# An antibody Fv against ribosomal protein bL28: review of the interface

The starting design was an antibody Fv directed at large ribosomal subunit protein bL28.

Target sequence: MARVCQITGKKTRTGNNVSHANNKTKRTFAPNIQKKRFFLSEENRWVTLKLSTKAIKTISSKGLSAVLEKATAAGYLKKY

Starting design: VH: EVQLQQSGPVLVKPGASVKISCKASGYTETFLIVHWVRQSNGKSLEWIGRIYPESGSTSYKHNFKDKASLTVDKSSSTAYMELHSLTSEDSAVYYCARNYPQYWGQGTTLTVSS VL: QAVVTQESALTTSPGETVTLTCRSSTGAVTEDHLANWVQEKPDHLFTGLIAGTDVRLPGVPARFSGSLIGDKAALTITGAQTEDEAIYFCALRYNSHRVFGGGTKLTVL

Modelled complex:
């Protein structure tokens, strides 16, 4: 099953853009896609996302609310 | 194909409350965030608020905070907006929109007249 | 309160490129405003075109694109068609709510 970033839609498994990097990632999958909770202060609740490390940095720089709305508009995130 | 069916037109007197429904069909997945918007005099649109169906969490524009109450019935895939203490200034066409601005209901005309 | 301003009307011809703009009274429009574009056709038929500034929604023709140009959000129709004659609304996000512009009536002659 492919693991997909809910923020960017990027996949981190084989089958899309197979490369030599797949051999390097067989040890763990965690550095690219991980499950993390974020506090959405606008709604006073926690949101759980499966996302890449790059997406985590994007949330930090652009804000959780804006990132969630754009990801949902793009279709990568069904609900939050 | 996604379709949003809203309840029919409503004529009421000032001071009344009404409940407008927005039923989704054609969905095979969980509920999506529902936004509510109104259009007065066939011109400007006003965003009223949104509801996240899974948690029931709501967000309202502050001038609608005491005017509107948003709820959802997951079992029937129906979102509701109740409008309170109506005045003639609330006369408008009210729309639900799901999945951001992608899908819109057909509108519900509300007329508040003495 | 924020005011969102759009051209009231624009005229174009089939095949031409036309750009509609969306300005915020609070300053430059940025990615955080998550500009949405919505099309209204006769009989109150509303359809979403663009969300999140530049994301084309499913089923929307490729001639529609969203962007930031200068300090405004923009909807560009590259190669306008007669069926694109409609009213176009933008909406900008401020904190947790949205404000719509007054709409631009696009005529395609």
């Amino acid at each position: 099953m492919a693991r997909v970033c809910q923020i960017t839609g990027k996949k981190t498994r084989t089958g899309n853009n197979v490369s030599h990097a797949n051999n390097k990632t067989k040890r763990t999958f965690a550095p690219n896609i991980q499950k993390k909770r974020f506090f959405l202060s606008e709604e006073n609740r926690w949101v759980t996302l499966k996302l890449s490390t790059k997406a985590i940095k994007t949330i930090s720089s652009k804000g959780l609310s804006a990132v969630l709305e754009k990801a949902t508009a793009a279709g990568y995130l069904k609900k939050y | 194909e996604v379709q949003l069916q809203q309840s029919g037109p409503v004529l009421v007197k000032p001071g009344a409350s009404v409940k407008i429904s927005c039923k989704a069909s054609g969905y095979t997945e969980t509920f999506l965030i529902v936004h509510w918007v109104r259009q007065s005099n066939g011109k400007s649109l006003e965003w009223i608020g949104r509801i996240y169906p899974e948690s029931g969490s709501t967000s309202y524009k502050h001038n609608f905070k005491d005017k509107a109450s948003l709820t959802v019935d997951k079992s029937s895939s129906t979102a509701y907006m109740e409008l309170h203490s109506l005045t003639s200034e609330d006369s408008a066409v009210y729309y639900c929109a799901r999945n951001y601005p992608q899908y819109w209901g057909q509108g519900t005309t509300l007329t508040v007249s003495s | 309160q924020a005011v969102v301003t759009q051209e009231s009307a624009l005229t174009t011809s089939p095949g031409e490129t036309v750009t509609l703009t969306c300005r915020s009274s609070t300053g430059a429009v940025t990615e955080d405003h998550l500009a949405n574009w919505v099309q209204e056709k006769p009989d109150h038929l509303f359809t979403g075109l663009i969300a999140g500034t530049d994301v084309r929604l499913p089923g929307v023709p490729a001639r529609f694109s969203g962007s930031l140009i200068g300090d405004k959000a923009a909807l560009t129709i590259t190669g306008a068609q007669t069926e694109d004659e409609a009213i176009y609304f933008c909406a900008l996000r401020y904190n947790s709510h949205r404000v719509f512009g007054g709409g631009t009536k696009l005529t395609v002659l």

All structures and binding outcomes here were computed, not measured. Binder residues are marked HC (heavy chain) or LC (light chain) and numbered sequentially along each chain; unmarked residues belong to the target.

The Fv sat across a target helix and nearby loops. Along the helix, LC R93, LC R98 and HC R50 formed salt bridges with E69, while LC E31 and LC D54 paired with K70. LC L34 and LC V55 added nonpolar contact. On the loops, HC R50 and HC S57 engaged E43, HC E54 paired with K79, and HC I33 and HC Y52 lay against the terminal Y80.

## Around the target's C-terminal tail

Step 1 combined HC Y52L with LC L34G. The tyrosine had rested on Y80, and the leucine on A66 and E69. The variant was a poorer predicted binder, and the starting design was kept. It could not be placed reliably on the target. Both swaps trimmed contacting side chains, a plausible cost, but their effects could not be separated.

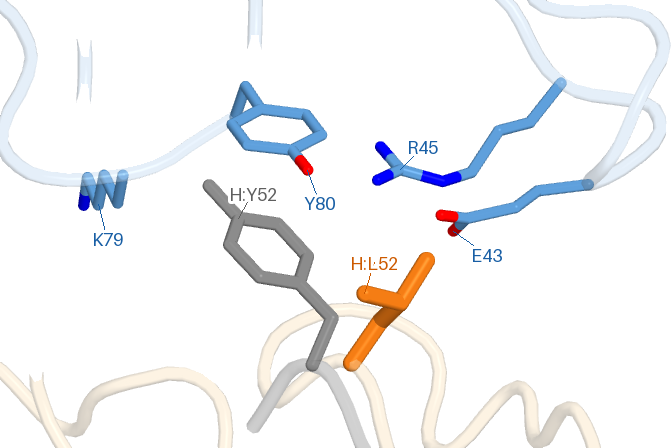
HC Y52L laid onto the earlier pose near E43, R45, K79 and Y80, with the old side chain gray, the new one orange and target residues blue. Only one of the repeated predictions is pictured each time, with dashes for its possible hydrogen bonds; the text follows the consensus of the predictions, so the two can differ.

Step 2 changed the same tyrosine beside Y80, this time by HC Y52R alone. The swap was predicted to be helpful, and this design became the current lead. The arginine stayed against Y80, hydrogen-bonded to it and formed a salt bridge with E43. Linking the tail to the acidic loop probably outweighed the nearby positive charge of R45.

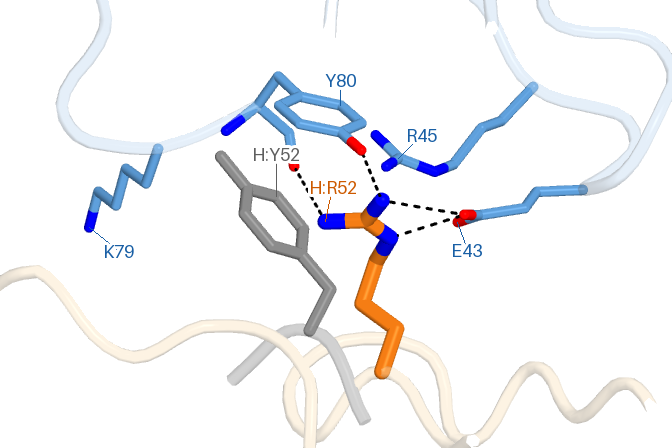
HC Y52R with target residues E43, R45, K79 and Y80.

In step 3, HC L32W enlarged a residue that only grazed K78. Predicted binding was about the same, and the lead stood. The tryptophan found no lasting contact, although HC E54 gained a salt bridge with K79. The added bulk apparently had little to engage.

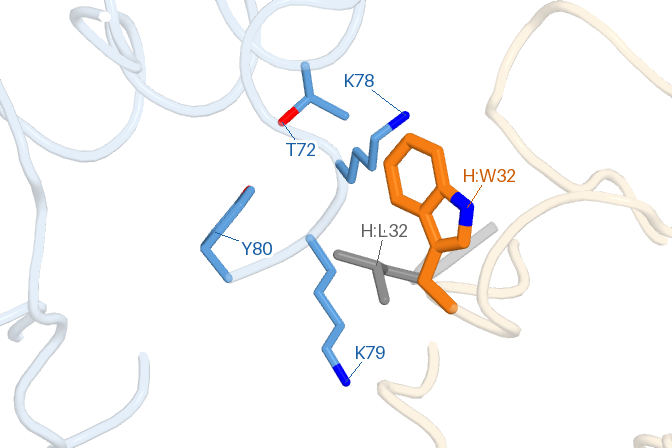
HC L32W near T72, K78, K79 and Y80.

## The light chain along the helix

Step 4, LC V55D, put an acid in place of a valine that lay against K70 and A74. The result was expected to be a much weaker binder and was dropped. No dependable pose emerged. Despite the neighboring lysine, this spot probably suited a nonpolar group, since covering a carboxylate there would strip it of water.

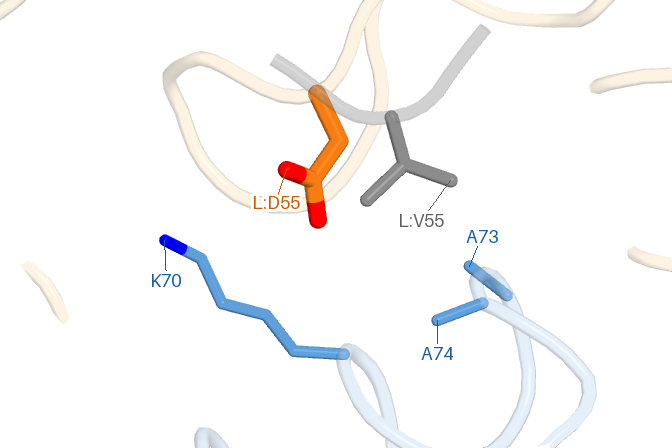
LC V55D with K70, A73 and A74.

Step 5 tried LC A51W at a framework position in faint contact with A73. It was predicted to be very harmful and was not kept. The pose was too uncertain to read contacts from, but an indole ring may simply have been too large for the space beside the helix.

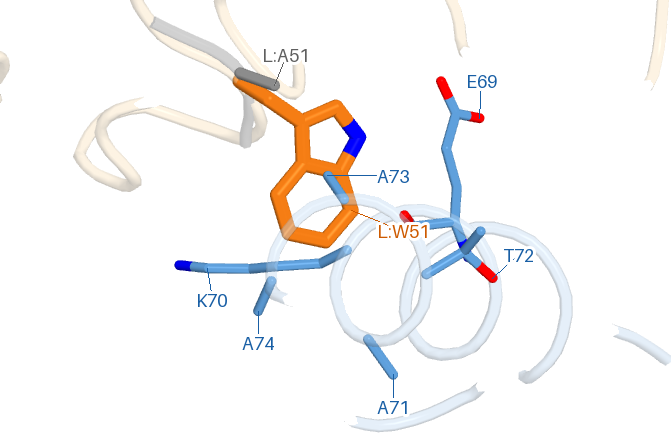
LC A51W laid onto the earlier pose, beside target residues E69 through A74.

Step 6 reversed a charge with LC D32R, where the aspartate had leaned on K62. This was a better predicted binder and became the current lead. The arginine kept that contact and hydrogen-bonded to the backbone of S61, while LC E31 also settled against K62. Charge alone would have favored an acid beside lysine, so reaching the target's backbone was the likelier benefit.

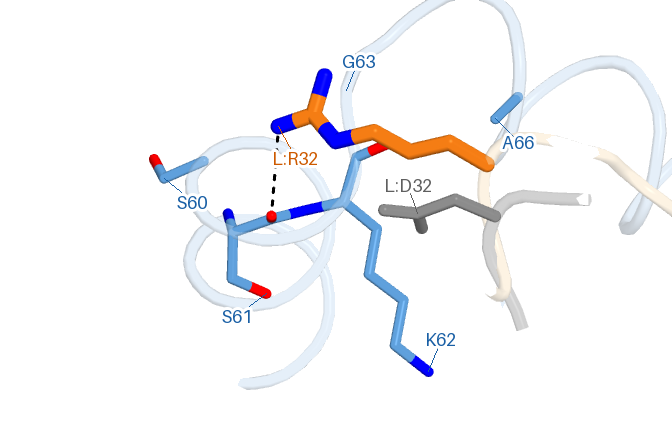
LC D32R with S60, S61, K62, G63 and A66.

In step 7, LC R93S shortened an arginine that hydrogen-bonded to S65 and paired with E69. The variant was a far poorer predicted binder, so the arginine stayed. Serine made no persistent contact, and the backbone hydrogen bond from LC G52 to K70 also disappeared. A new salt bridge between LC E31 and K62 evidently did not compensate, suggesting that the arginine's reach and charge anchored the helix.

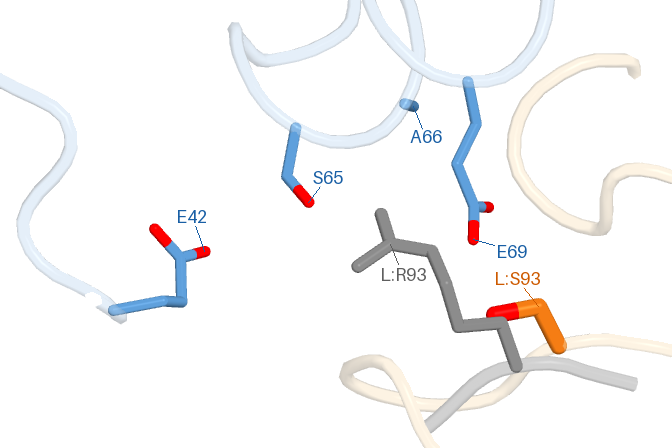
LC R93S with E42, S65, A66 and E69.

## Around the acidic patch at E43 and E69

Step 8 paired HC I33F with HC N99Y. The isoleucine had only brushed Y80, and the asparagine had no regular partner on the target. Together the swaps were predicted to be helpful, and both entered the lead. HC F33 lightly touched E43, E69 and Y80, while HC Y99 made no stable contact. Nearby, HC R50 switched from E43 to E69, HC Y100 met A73, and LC V55 lost contact with K70. The gain may have come from this resettling, and neither swap could be credited alone.

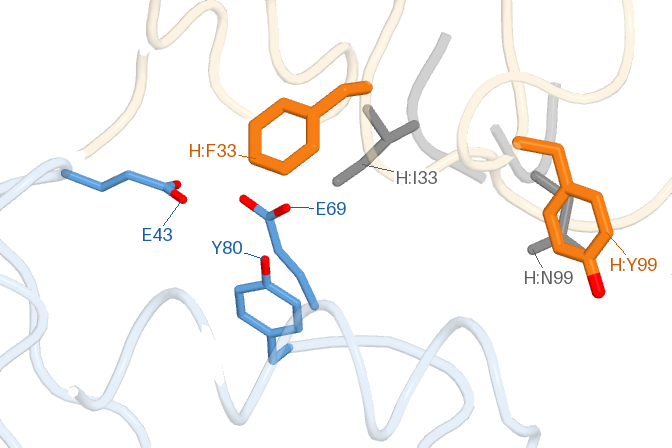
HC I33F and HC N99Y with E43, E69 and Y80.

Step 9 combined HC F33L with LC R32S, replacing the phenylalanine that skimmed E43, E69 and Y80 and the arginine that engaged S61 and K62. The pair was predicted to be harmless but offered no gain, and the lead was unchanged. The leucine had no consistent contact, and HC R50 returned from E69 to E43. The serine hydrogen-bonded to the backbone of K62, so one backbone bond may have stood in for another.

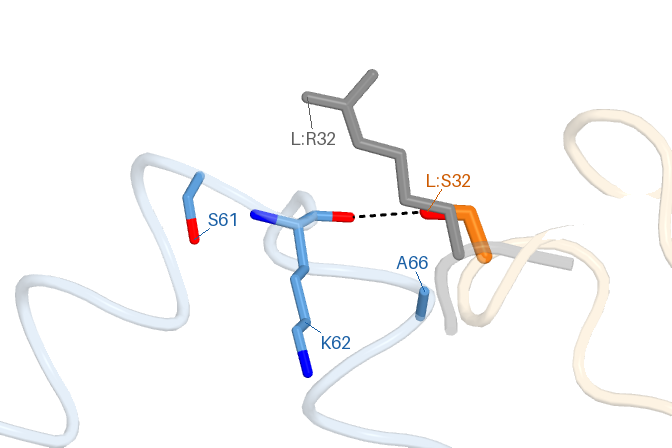
LC R32S with S61, K62 and A66.

Step 10 brought HC S57D and LC A51L to positions that had marginal contact with E43 and A73, respectively. The variant was expected to bind about as well as the lead and was not adopted. The leucine rested on A73, while the aspartate pressed against the similarly charged E43. LC R93 gained a salt bridge with E42, but HC R50 lost its bridge to E69. Gains and losses may have cancelled, and leucine seemed to fit where tryptophan had not.

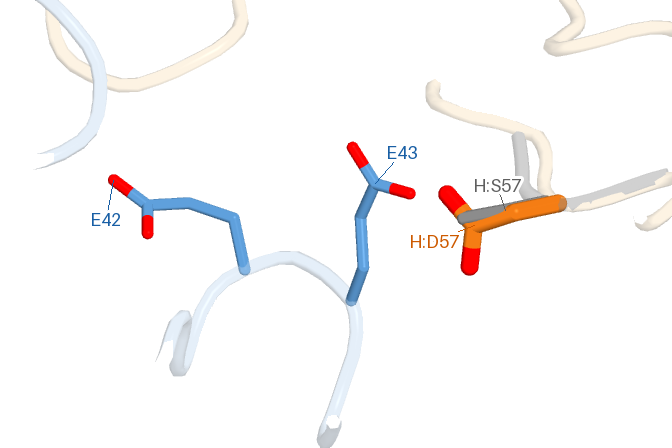
HC S57D beside E42 and E43.

## The middle of the helix

Step 11 joined HC R52G to LC L34P. The arginine had linked E43 and Y80, and the leucine had covered A66, E69 and K70. This was expected to be a weaker binder and was set aside. Glycine lost the arginine's contacts, whereas proline still met A66 and E69. Polar links to S65, E69 and K70 were lost elsewhere, though others formed at S60 and K62. Removing the arginine was a likely cost, but proline may also have reshaped its loop.

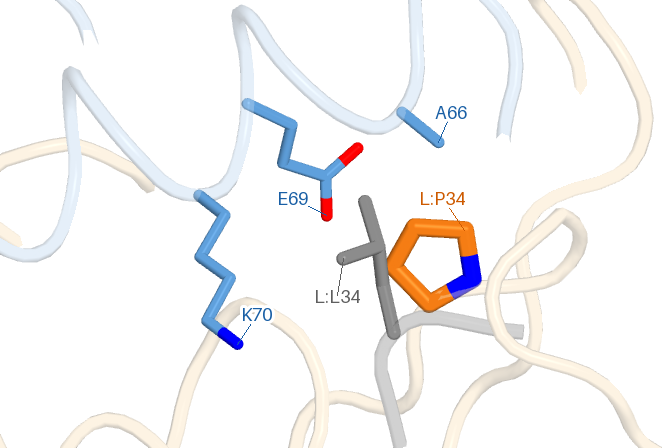
LC L34P with A66, E69 and K70.

Step 12 combined HC Y100P with LC L34N. The tyrosine had lain across E69, T72 and A73, and the leucine across A66, E69 and K70. The result was expected to be a stronger binder and became the current lead. Proline retained T72 and A73, and asparagine hydrogen-bonded to the backbone of A66. HC Y99 now bonded to the backbone of E69, and HC F33 closed against that residue. HC R50 moved to E43, and HC R52 lost a hydrogen bond to Y80. The smaller side chains may jointly have let the helix seat better.

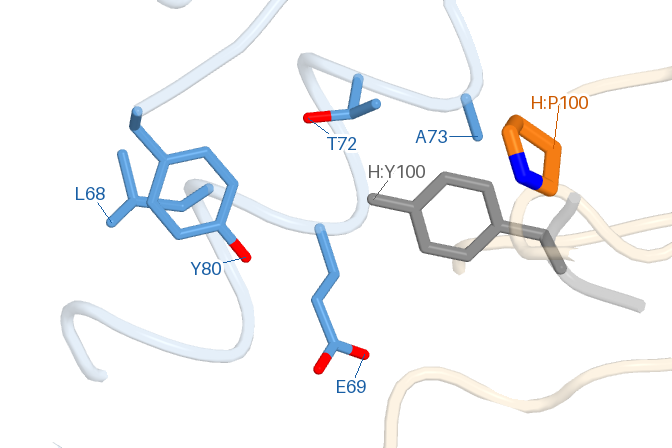
HC Y100P with L68, E69, T72, A73 and Y80.

Step 13, LC G52E, added a side chain to a glycine whose backbone hydrogen-bonded to K70. The swap was predicted to be strongly harmful and was discarded. The glutamate lay against E69 and K70, and the backbone bond was gone. Repulsion from E69, perhaps with crowding, was the probable cause.

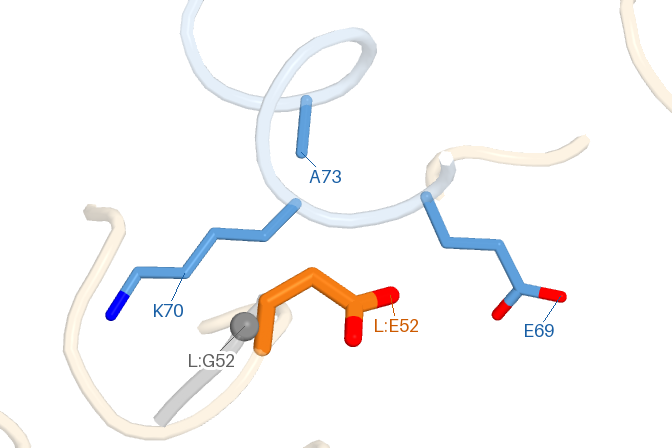
LC G52E with E69, K70 and A73.

## The flanks of the helix

Step 14 paired HC F33L with LC L57R. The phenylalanine now rested on E69, while the light-chain leucine just reached A73. The variant was a poorer predicted binder, and the lead held. Neither new residue kept a steady hold on the target, and LC G52 lost its bond to K70. The ring may have mattered more than in step 9, but the new arginine could equally have been responsible.

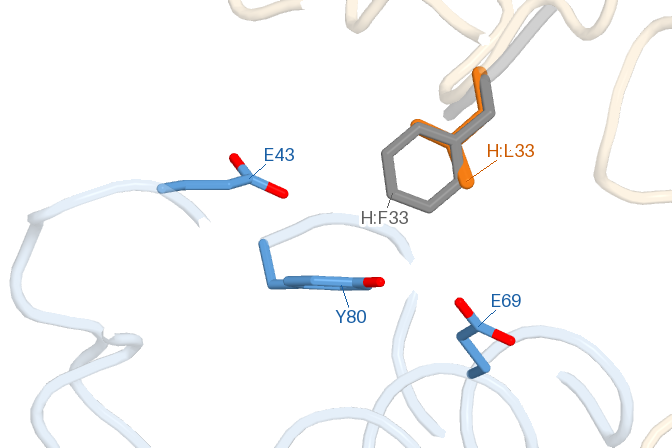
HC F33L with E43, E69 and Y80.

In step 15, LC E31D shortened an acid that touched K62 and formed a salt bridge with K70. The swap was predicted to be harmless, with no advantage, and was not carried forward. The aspartate paired with K62 instead, apparently an even trade between lysines.

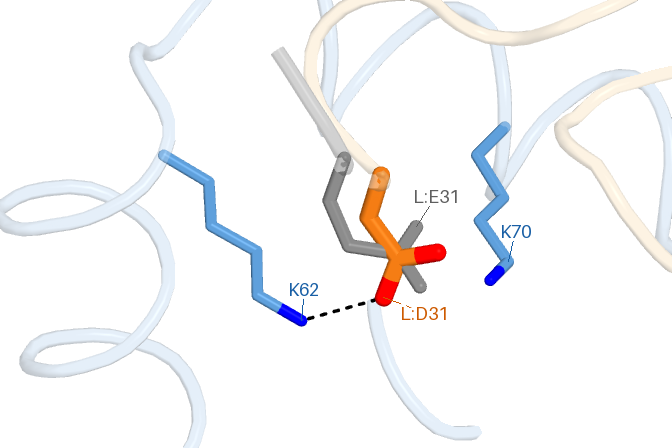
LC E31D with K62 and K70.

## The interface as a whole

The best design was the lead from step 12, carrying HC I33F, HC Y52R, HC N99Y, HC Y100P, LC D32R and LC L34N. It was a far better predicted binder than the start, with moderate confidence in its modelled interface.

Final design: VH: EVQLQQSGPVLVKPGASVKISCKASGYTETFLFVHWVRQSNGKSLEWIGRIRPESGSTSYKHNFKDKASLTVDKSSSTAYMELHSLTSEDSAVYYCARYPPQYWGQGTTLTVSS VL: QAVVTQESALTTSPGETVTLTCRSSTGAVTERHNANWVQEKPDHLFTGLIAGTDVRLPGVPARFSGSLIGDKAALTITGAQTEDEAIYFCALRYNSHRVFGGGTKLTVL

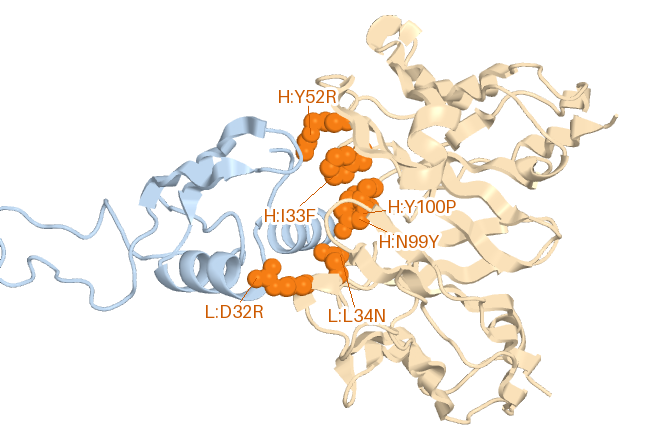
The whole final complex, with the target pale blue, the binder pale orange and side chains that differ from the start as orange spheres.

The predictions favored a binder that matched the target's charges. Arginines faced the acids, with LC R93 and LC R98 at E69 and HC R50 and HC R52 at E43. Single swaps supported LC R93 and HC R52 most directly. Acids faced the lysines, with LC E31 and LC D54 at K70 and HC E54 at K79; either acid served at LC 31.

Along the helix, the predictions favored a nonpolar residue at LC 55, glycine at LC 52, and a side chain at LC 32 able to hydrogen-bond to the target's backbone. Aromatics at HC 33 and HC 99 were favored as a pair, as were the compact HC P100 and polar LC N34. The changes to avoid were an acid at LC 52 or LC 55, despite the nearness of K70, tryptophan-sized bulk at LC 51, and a short neutral residue in place of LC R93.